User: The target is a DUF7793 domain-containing protein from Chitinimonas: MQNTPYPLVWLGDEGILRIDYGRNPRIDLAAISSANAQHRALSLTPRPVLIRGEGTLTSTSEAEAFSISAPVCAITTAVALMQPNLAARLAVKLYLIYHRPPYPCQAFDDEAQALAWLSQYLPAMPENTAGG

The starting nanobody, numbered sequentially along its chain: EVQLQESGGGLVQAGGSLRLSCAASGRTSSLSAMGWFRQAPGKEREFVAEIFWSSGRTYYADSVKGRFTISRDNAKNTVYLQMNSLKPEDTAVYYCAATLSDSKSGPYWGQGTQVTVSS

This is the structural model for those sequences.
Amino acid sequence: MQNTPYPLVWLGDEGILRIDYGRNPRIDLAAISSANAQHRALSLTPRPVLIRGEGTLTSTSEAEAFSISAPVCAITTAVALMQPNLAARLAVKLYLIYHRPPYPCQAFDDEAQALAWLSQYLPAMPENTAGG
Amino acid sequence: EVQLQESGGGLVQAGGSLRLSCAASGRTSSLSAMGWFRQAPGKEREFVAEIFWSSGRTYYADSVKGRFTISRDNAKNTVYLQMNSLKPEDTAVYYCAATLSDSKSGPYWGQGTQVTVSS
């Protein structure tokens, strides 16, 4: 029995926030609210976000409305949505058409490409980097 | 969980320099990022600089790039902000902030230290 409930949320060393909803997620308001609270606790500044799940993805209308609400937009600079299969791809496409998120939001089937794309939304590097 | 204590603020003339320090105590083994924010009277708190604890990667607000440098001393759980070429617009209360990788109760904030830059 696993004792780590989804969604799993962590901030990478490069500043990209990850949210993993697990296998066959049902993303309801409680799940997305938990992810948002964890994101806020883990980050000092707004972050680009990578979102993933495996298998069949479902979401409630309340969760989808929350995803474009002020609590999310205030801490999110961009979202990459992983689409591991055809059903996920369709769900993501319909979500984007219907909700039109106010932040850059794009679907990917390759995580390395998603992370490269998200890196554009990290803060710019300083002119004189001292290291450290 | 984590307590943050700022020091090093004060009054300085435009063009001058100050170095702020912030020491973290308490549950510091899982420090993830530390940084500095500032708040001038009548304005919202704004981001200044951030350093990721394990990697040392840094980020700066556009308004301070090239003038301010954030650094850390992992052994002392302390972050520094070297502020050069100070302008009157830099006048604010400077707050230290931190996150823990395994805590859902962050971010944590210090009480702030006043920096005043006179022209």

All structures and effects on binding here come from prediction, so they are presumably reasonable guesses, not measurements.

I'm thinking about S32M and T99V for the binder. Worth it?

Reply: Probably, yes. A gain in binding is predicted. In CDR1, S32 only grazes the target's L11, while the longer M32 packs against L11 and D13. In CDR3, V99 keeps threonine's contacts with target L42, S43 and L44, and replacing a hydroxyl with a methyl plausibly suits those leucines. Binder S55 also gains a hydrogen bond to the D13 backbone. Either mutation could be responsible, and both enter the parent sequence.

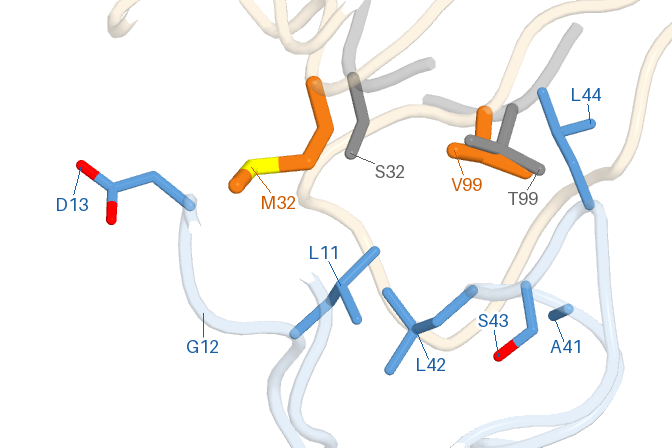
S32M and T99V near target L11, D13, L42 and L44, with old side chains gray, new ones orange and target residues blue. Dashes in these pictures mark polar contacts in a single prediction; only those that persist from model to model count as bonds in the text.

User: For the candidate with E50A, D102N and P107L, which way does binding move?

Reply: Sharply downward, by prediction, with no reliable pose. In the parent, E50 of CDR2 packs on target L44 and forms a salt bridge with R47, which alanine cannot make. In CDR3, P107 rests on target A41 and D102 brushes L42. Losing the charge pair is a plausible cause, though not an isolated one.

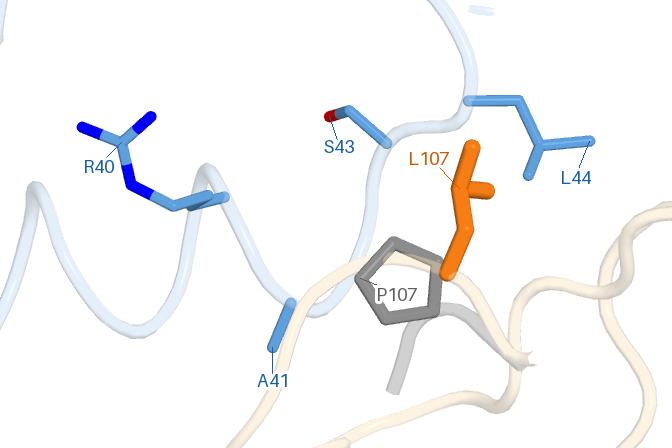
P107L near target A41 and L44, overlaid on the parent's pose.

User: If S55P, Y59R and S105I were the only differences from the parent sequence, would binding stay the same?

Reply: No, it is predicted to drop steeply, and the placement becomes uncertain. In CDR2, S55 hydrogen-bonds to the target's D13 backbone, while Y59 bonds to the E14 backbone and packs on P123. Proline removes a hydroxyl and restricts the loop, and arginine lacks tyrosine's ring, so both may disturb these contacts. S105 in CDR3 only skims target A41.

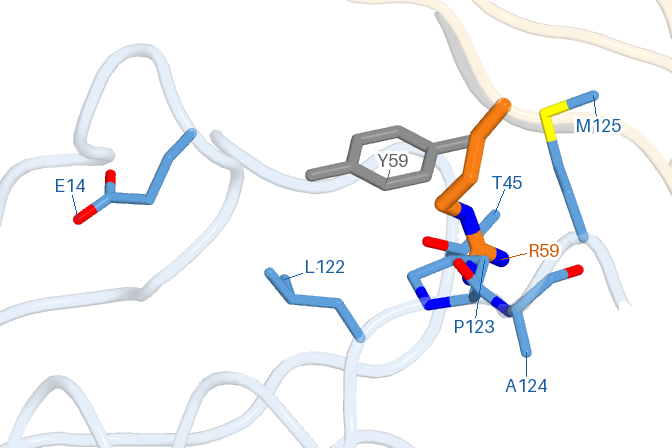
Y59R near target E14 and P123, overlaid on the parent's pose.

User: Is it correct to say that F52Y with P107L outperforms the parent sequence?

Reply: No, it is predicted to do far worse, without a dependable pose. F52 in CDR2 lies against target L11, D13 and G15, where an added hydroxyl may not fit. Leucine at 107 also removes the rigid proline beside target A41. Either could explain the loss.

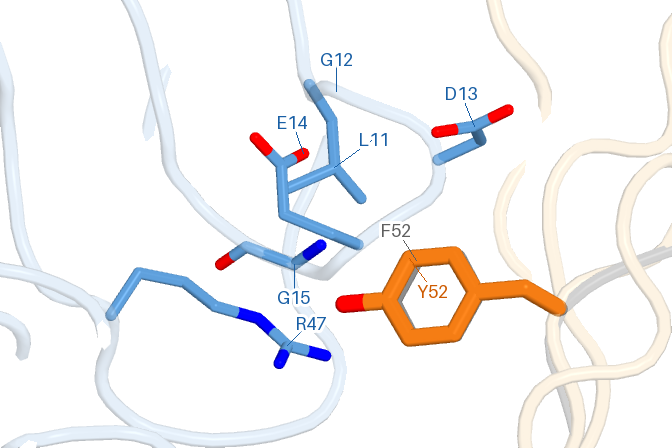
F52Y near target L11, D13 and G15, overlaid on the parent's pose.

User: Rate E50Q with P107S: helps, hurts, or neutral?

Reply: Hurts badly, the prediction says, and no clear pose emerges. Glutamine keeps roughly the shape of E50 but lacks the charge that pairs with target R47. Serine is more flexible and polar than the proline facing target A41. Positions 50 and 107 again change together, so their effects remain entangled.

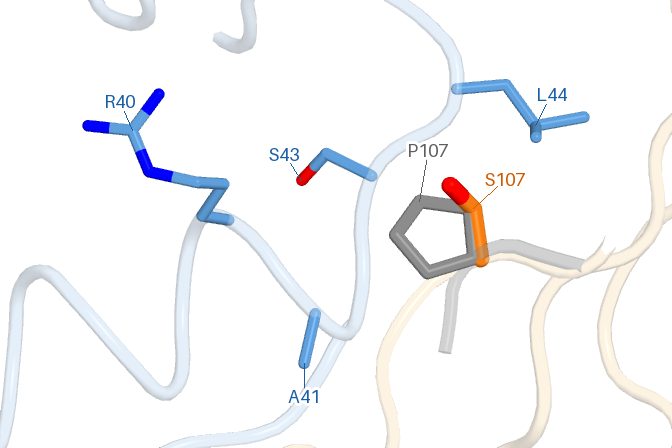
P107S near target A41 and L44, overlaid on the parent's pose.

User: Would S103G and G106L be worth making?

Reply: Probably not; binding is predicted to fall a long way, with no settled pose. S103 in CDR3 hydrogen-bonds to Q38 and packs on Q38 and L42 in the target's helix, and glycine has no side chain to do this. G106 lies just within reach of target A41, where leucine might crowd the loop.

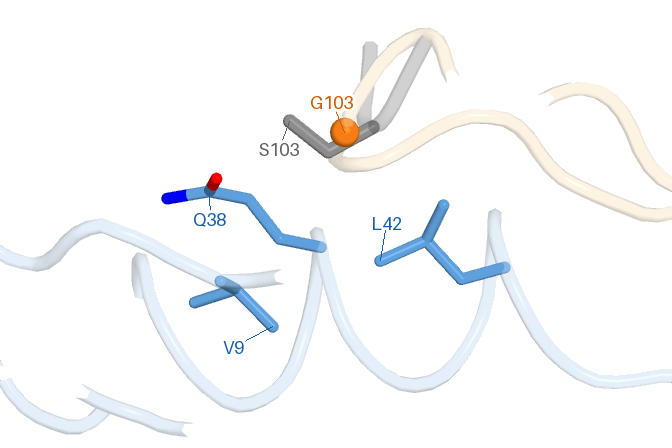
S103G near target Q38 and L42, overlaid on the parent's pose.

User: In which direction do M32D, F52Y and P107A take binding?

Reply: Far downward in the prediction, which finds no convincing pose. Aspartate at 32 would put a negative charge beside the target's acidic D13 and give up methionine's packing on L11. The candidate also alters F52 and P107, so repulsion is only one possible explanation.

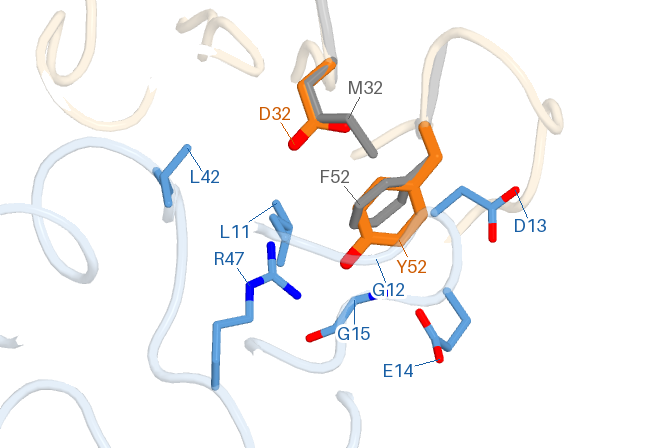
M32D and F52Y near target L11, D13 and G15, overlaid on the parent's pose.

User: With only M32W, G35W and E50D changed, would binding remain the same?

Reply: No, a large decrease is expected, and the pose is unresolved. Tryptophan may be too bulky both at 32, against target L11 and D13, and at 35 in CDR1, where glycine sits at the edge of target L44. Aspartate keeps the charge of E50 but may be too short to reach target R47.

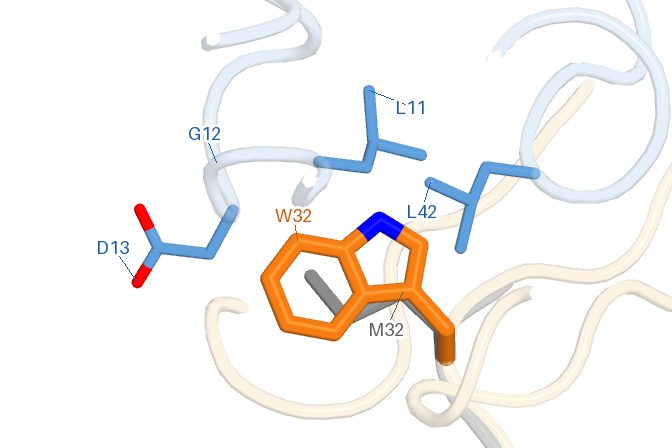
M32W near target L11 and D13, overlaid on the parent's pose.

User: Does the candidate with T58W, S101R and K104R outperform the parent sequence?

Reply: Yes, it is predicted to bind better. T58 in CDR2 has no lasting contact, whereas W58 packs on P126, N128 and T129 near the target's C-terminus. In CDR3, R101 only brushes target L42, as serine does, and R104 grazes T4 where lysine has no stable partner. S55 loses its bond to the D13 backbone. The broad tryptophan ring is the likeliest contributor, though it is not tested alone. All three mutations carry forward.

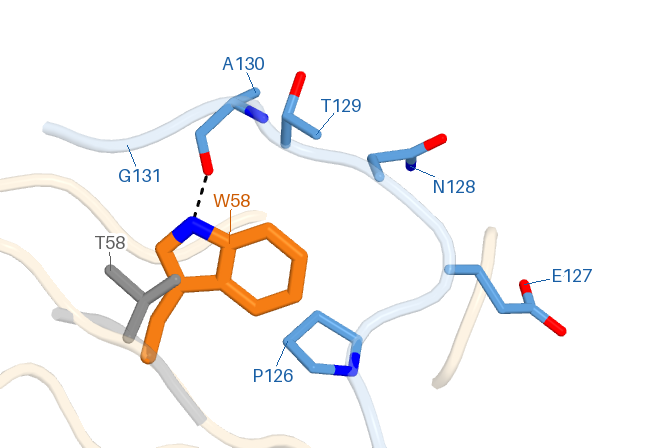
T58W beside target P126, N128 and T129.

User: How do G56L and A98R rate: helpful, harmful, or neutral?

Reply: Very harmful to predicted binding. L56 in CDR2 gains only a glancing contact with target T129, and R98 in CDR3 stays as marginal to L44 as alanine. Binder A97 loses its packing on L44, and S103 its bond to Q38, suggesting that CDR3 shifts. A restored S55 bond and a new R101 salt bridge, both to target D13, do not compensate.

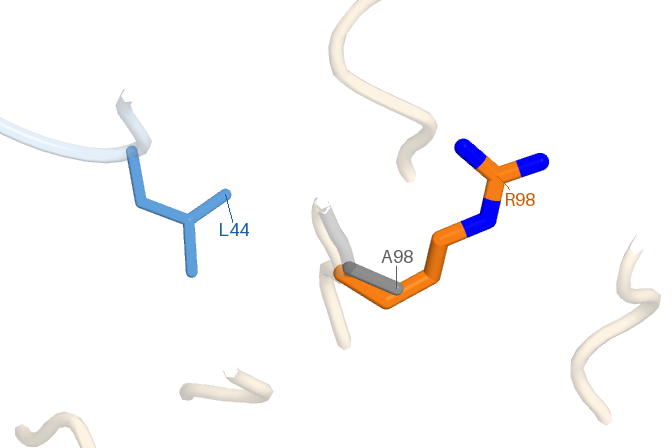
A98R beside target L44.

User: I'm considering A33I, S103L and R104T. Worth it?

Reply: Probably not; predicted binding is much weaker, with no trustworthy pose. Leucine cannot make the hydrogen bond from S103 to target Q38. A33 in CDR1 and R104 have only faint contacts, with target L44 and T4 respectively, so the contacts say little about those two mutations.

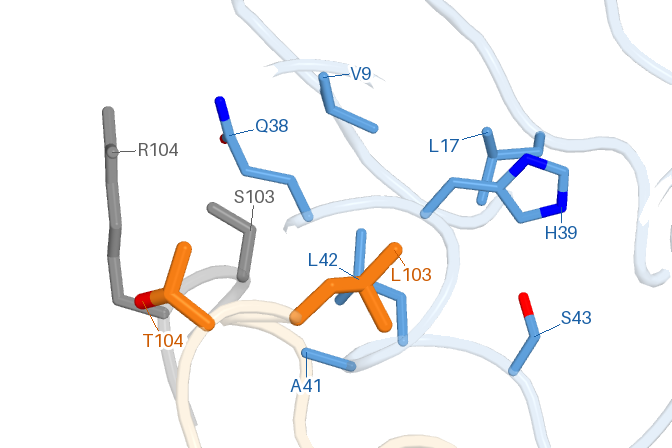
S103L and R104T near target Q38, A41 and L42, overlaid on the parent's pose.

User: What is the direction of change for G35R, Y59R and P107N?

Reply: Steeply downward, as modelled, and the binder's position is uncertain. G35R puts a long, charged side chain near the target's hydrophobic L44. Y59R removes the ring lying on target P123, and P107N replaces the proline on A41. Any of these could matter.

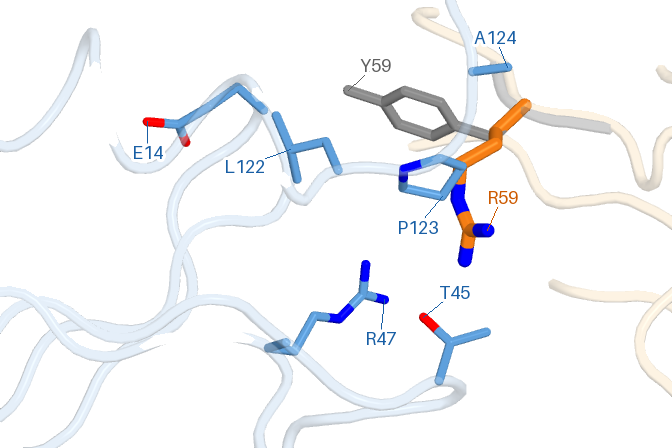
Y59R near target E14 and P123, overlaid on the parent's pose.

User: If the only differences were F52Y, A98G and R104K, would binding hold steady?

Reply: No, it is predicted to decrease greatly, again without a reliable pose. A98 and R104 contribute little direct contact, although glycine could loosen CDR3. F52Y now accompanies a large loss even with P107 intact, which strengthens the suspicion that the hydroxyl fits poorly near target L11 and G15.

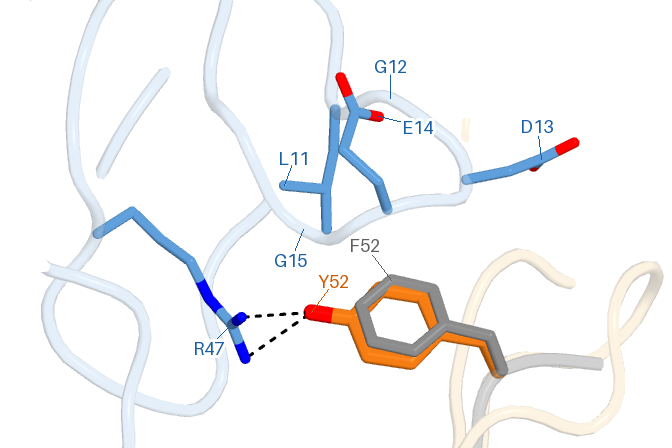
F52Y near target L11, D13 and G15.

User: Is it correct that V99I, L100G and S103T together beat the parent sequence?

Reply: No, they are predicted to fall far short. In CDR3, I99 keeps the contacts with target L42, S43 and L44, and G100 skims L42 as leucine does. T103 still packs on Q38 and L42 but loses the hydrogen bond. M32 slips off target L11, while S55 regains its D13 bond. These modest changes only partly explain so large a drop.

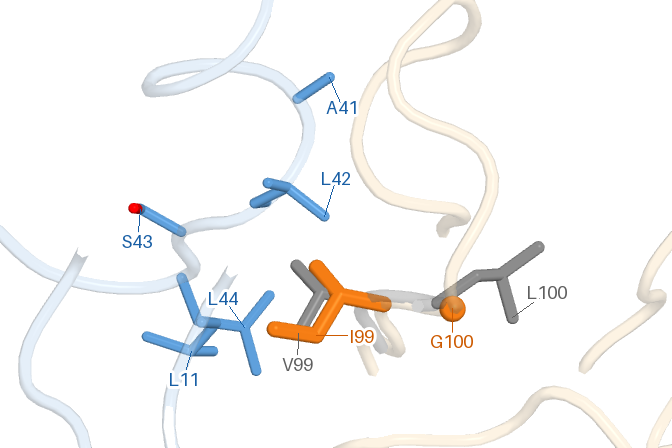
V99I and L100G near target L42, S43 and L44.

User: Rate E50A, R57Y and W58F: helps, hurts, or neutral?

Reply: Hurts greatly in the prediction, leaving no clear pose. All three lie in CDR2. Alanine cannot pair with target R47, tyrosine removes the positive charge of R57 beside target E14, and phenylalanine offers a smaller ring to P126, N128 and T129. Their shares cannot be separated.

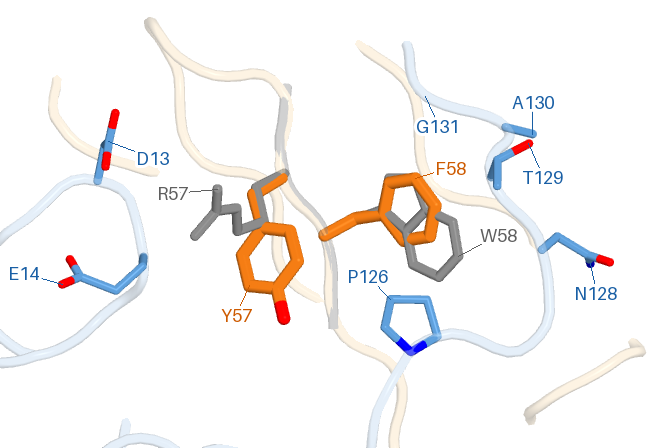
R57Y and W58F near target E14, P126 and T129, overlaid on the parent's pose.

User: What about G35T, L100F and S103Y? Worth trying?

Reply: Probably not; a large loss of binding is predicted, with the placement in doubt. Each adds bulk: at 35 near target L44, at 100 near L42, and at 103 against Q38 and L42. Tyrosine has a hydroxyl, but probably holds it too far out to reproduce serine's bond.

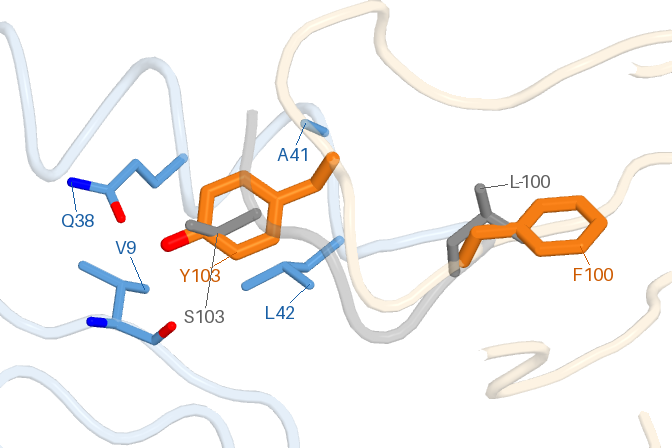
L100F and S103Y near target Q38 and L42, overlaid on the parent's pose.

User: For S54R, S55N and D102Q, which way does binding go?

Reply: Upward: binding is predicted to improve. In CDR2, R54 packs on target D13 where serine has no steady contact, and N55 turns a faint touch into a hydrogen bond with the D13 backbone. In CDR3, Q102 packs on target W10, whereas aspartate only brushes L42.

Binder R101 gains a salt bridge with D13 and a backbone-to-backbone bond with L11, and E50 bonds to T45. In exchange, F52 leaves D13, and R57 and Y59 lose their E14 contacts. Longer polar side chains and more positive charge plausibly suit this acidic loop, though no single mutation can be credited. All three are kept.

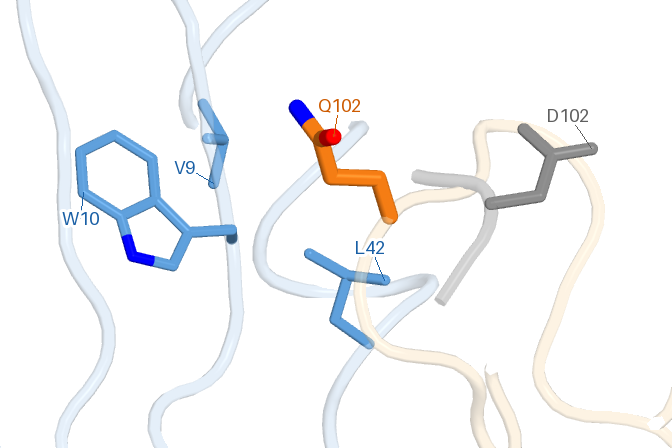
D102Q near target V9, W10 and L42.

User: Which design is best overall, and what does this target want?

Reply: That last candidate, predicted to bind far better than the start, with a confidently modelled interface: EVQLQESGGGLVQAGGSLRLSCAASGRTSSLMAMGWFRQAPGKEREFVAEIFWRNGRWYYADSVKGRFTISRDNAKNTVYLQMNSLKPEDTAVYYCAAVLRQSRSGPYWGQGTQVTVSS

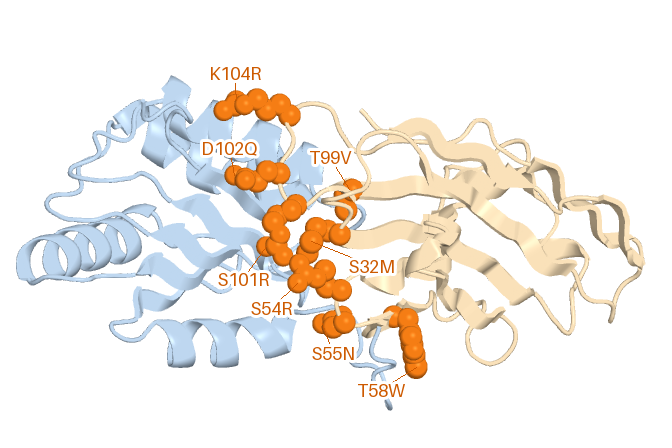
The final complex, with the target pale blue, the binder pale orange and side chains that differ from the start as orange spheres.

The predictions favor nonpolar packing around target L44, supplied by binder F37, A97, V99 and P107, with F47 on T45 and a glutamate at 50 pairing with R47. At the target's L11 to G15 stretch, they favor methionine at 32, phenylalanine at 52, and basic or hydrogen-bonding partners for D13: R54, N55 and R101. Aromatic rings at 58 and 59 cover target P126 and P123, while Q102 meets W10 and R104 reaches S34 and Q38.

They disfavor bulk at 35, acid at 32, tyrosine at 52, and replacing E50, Y59, S103 or P107, although S103 is not among the final design's main contacts. Every candidate combines mutations, so these preferences are inferences from groups of changes.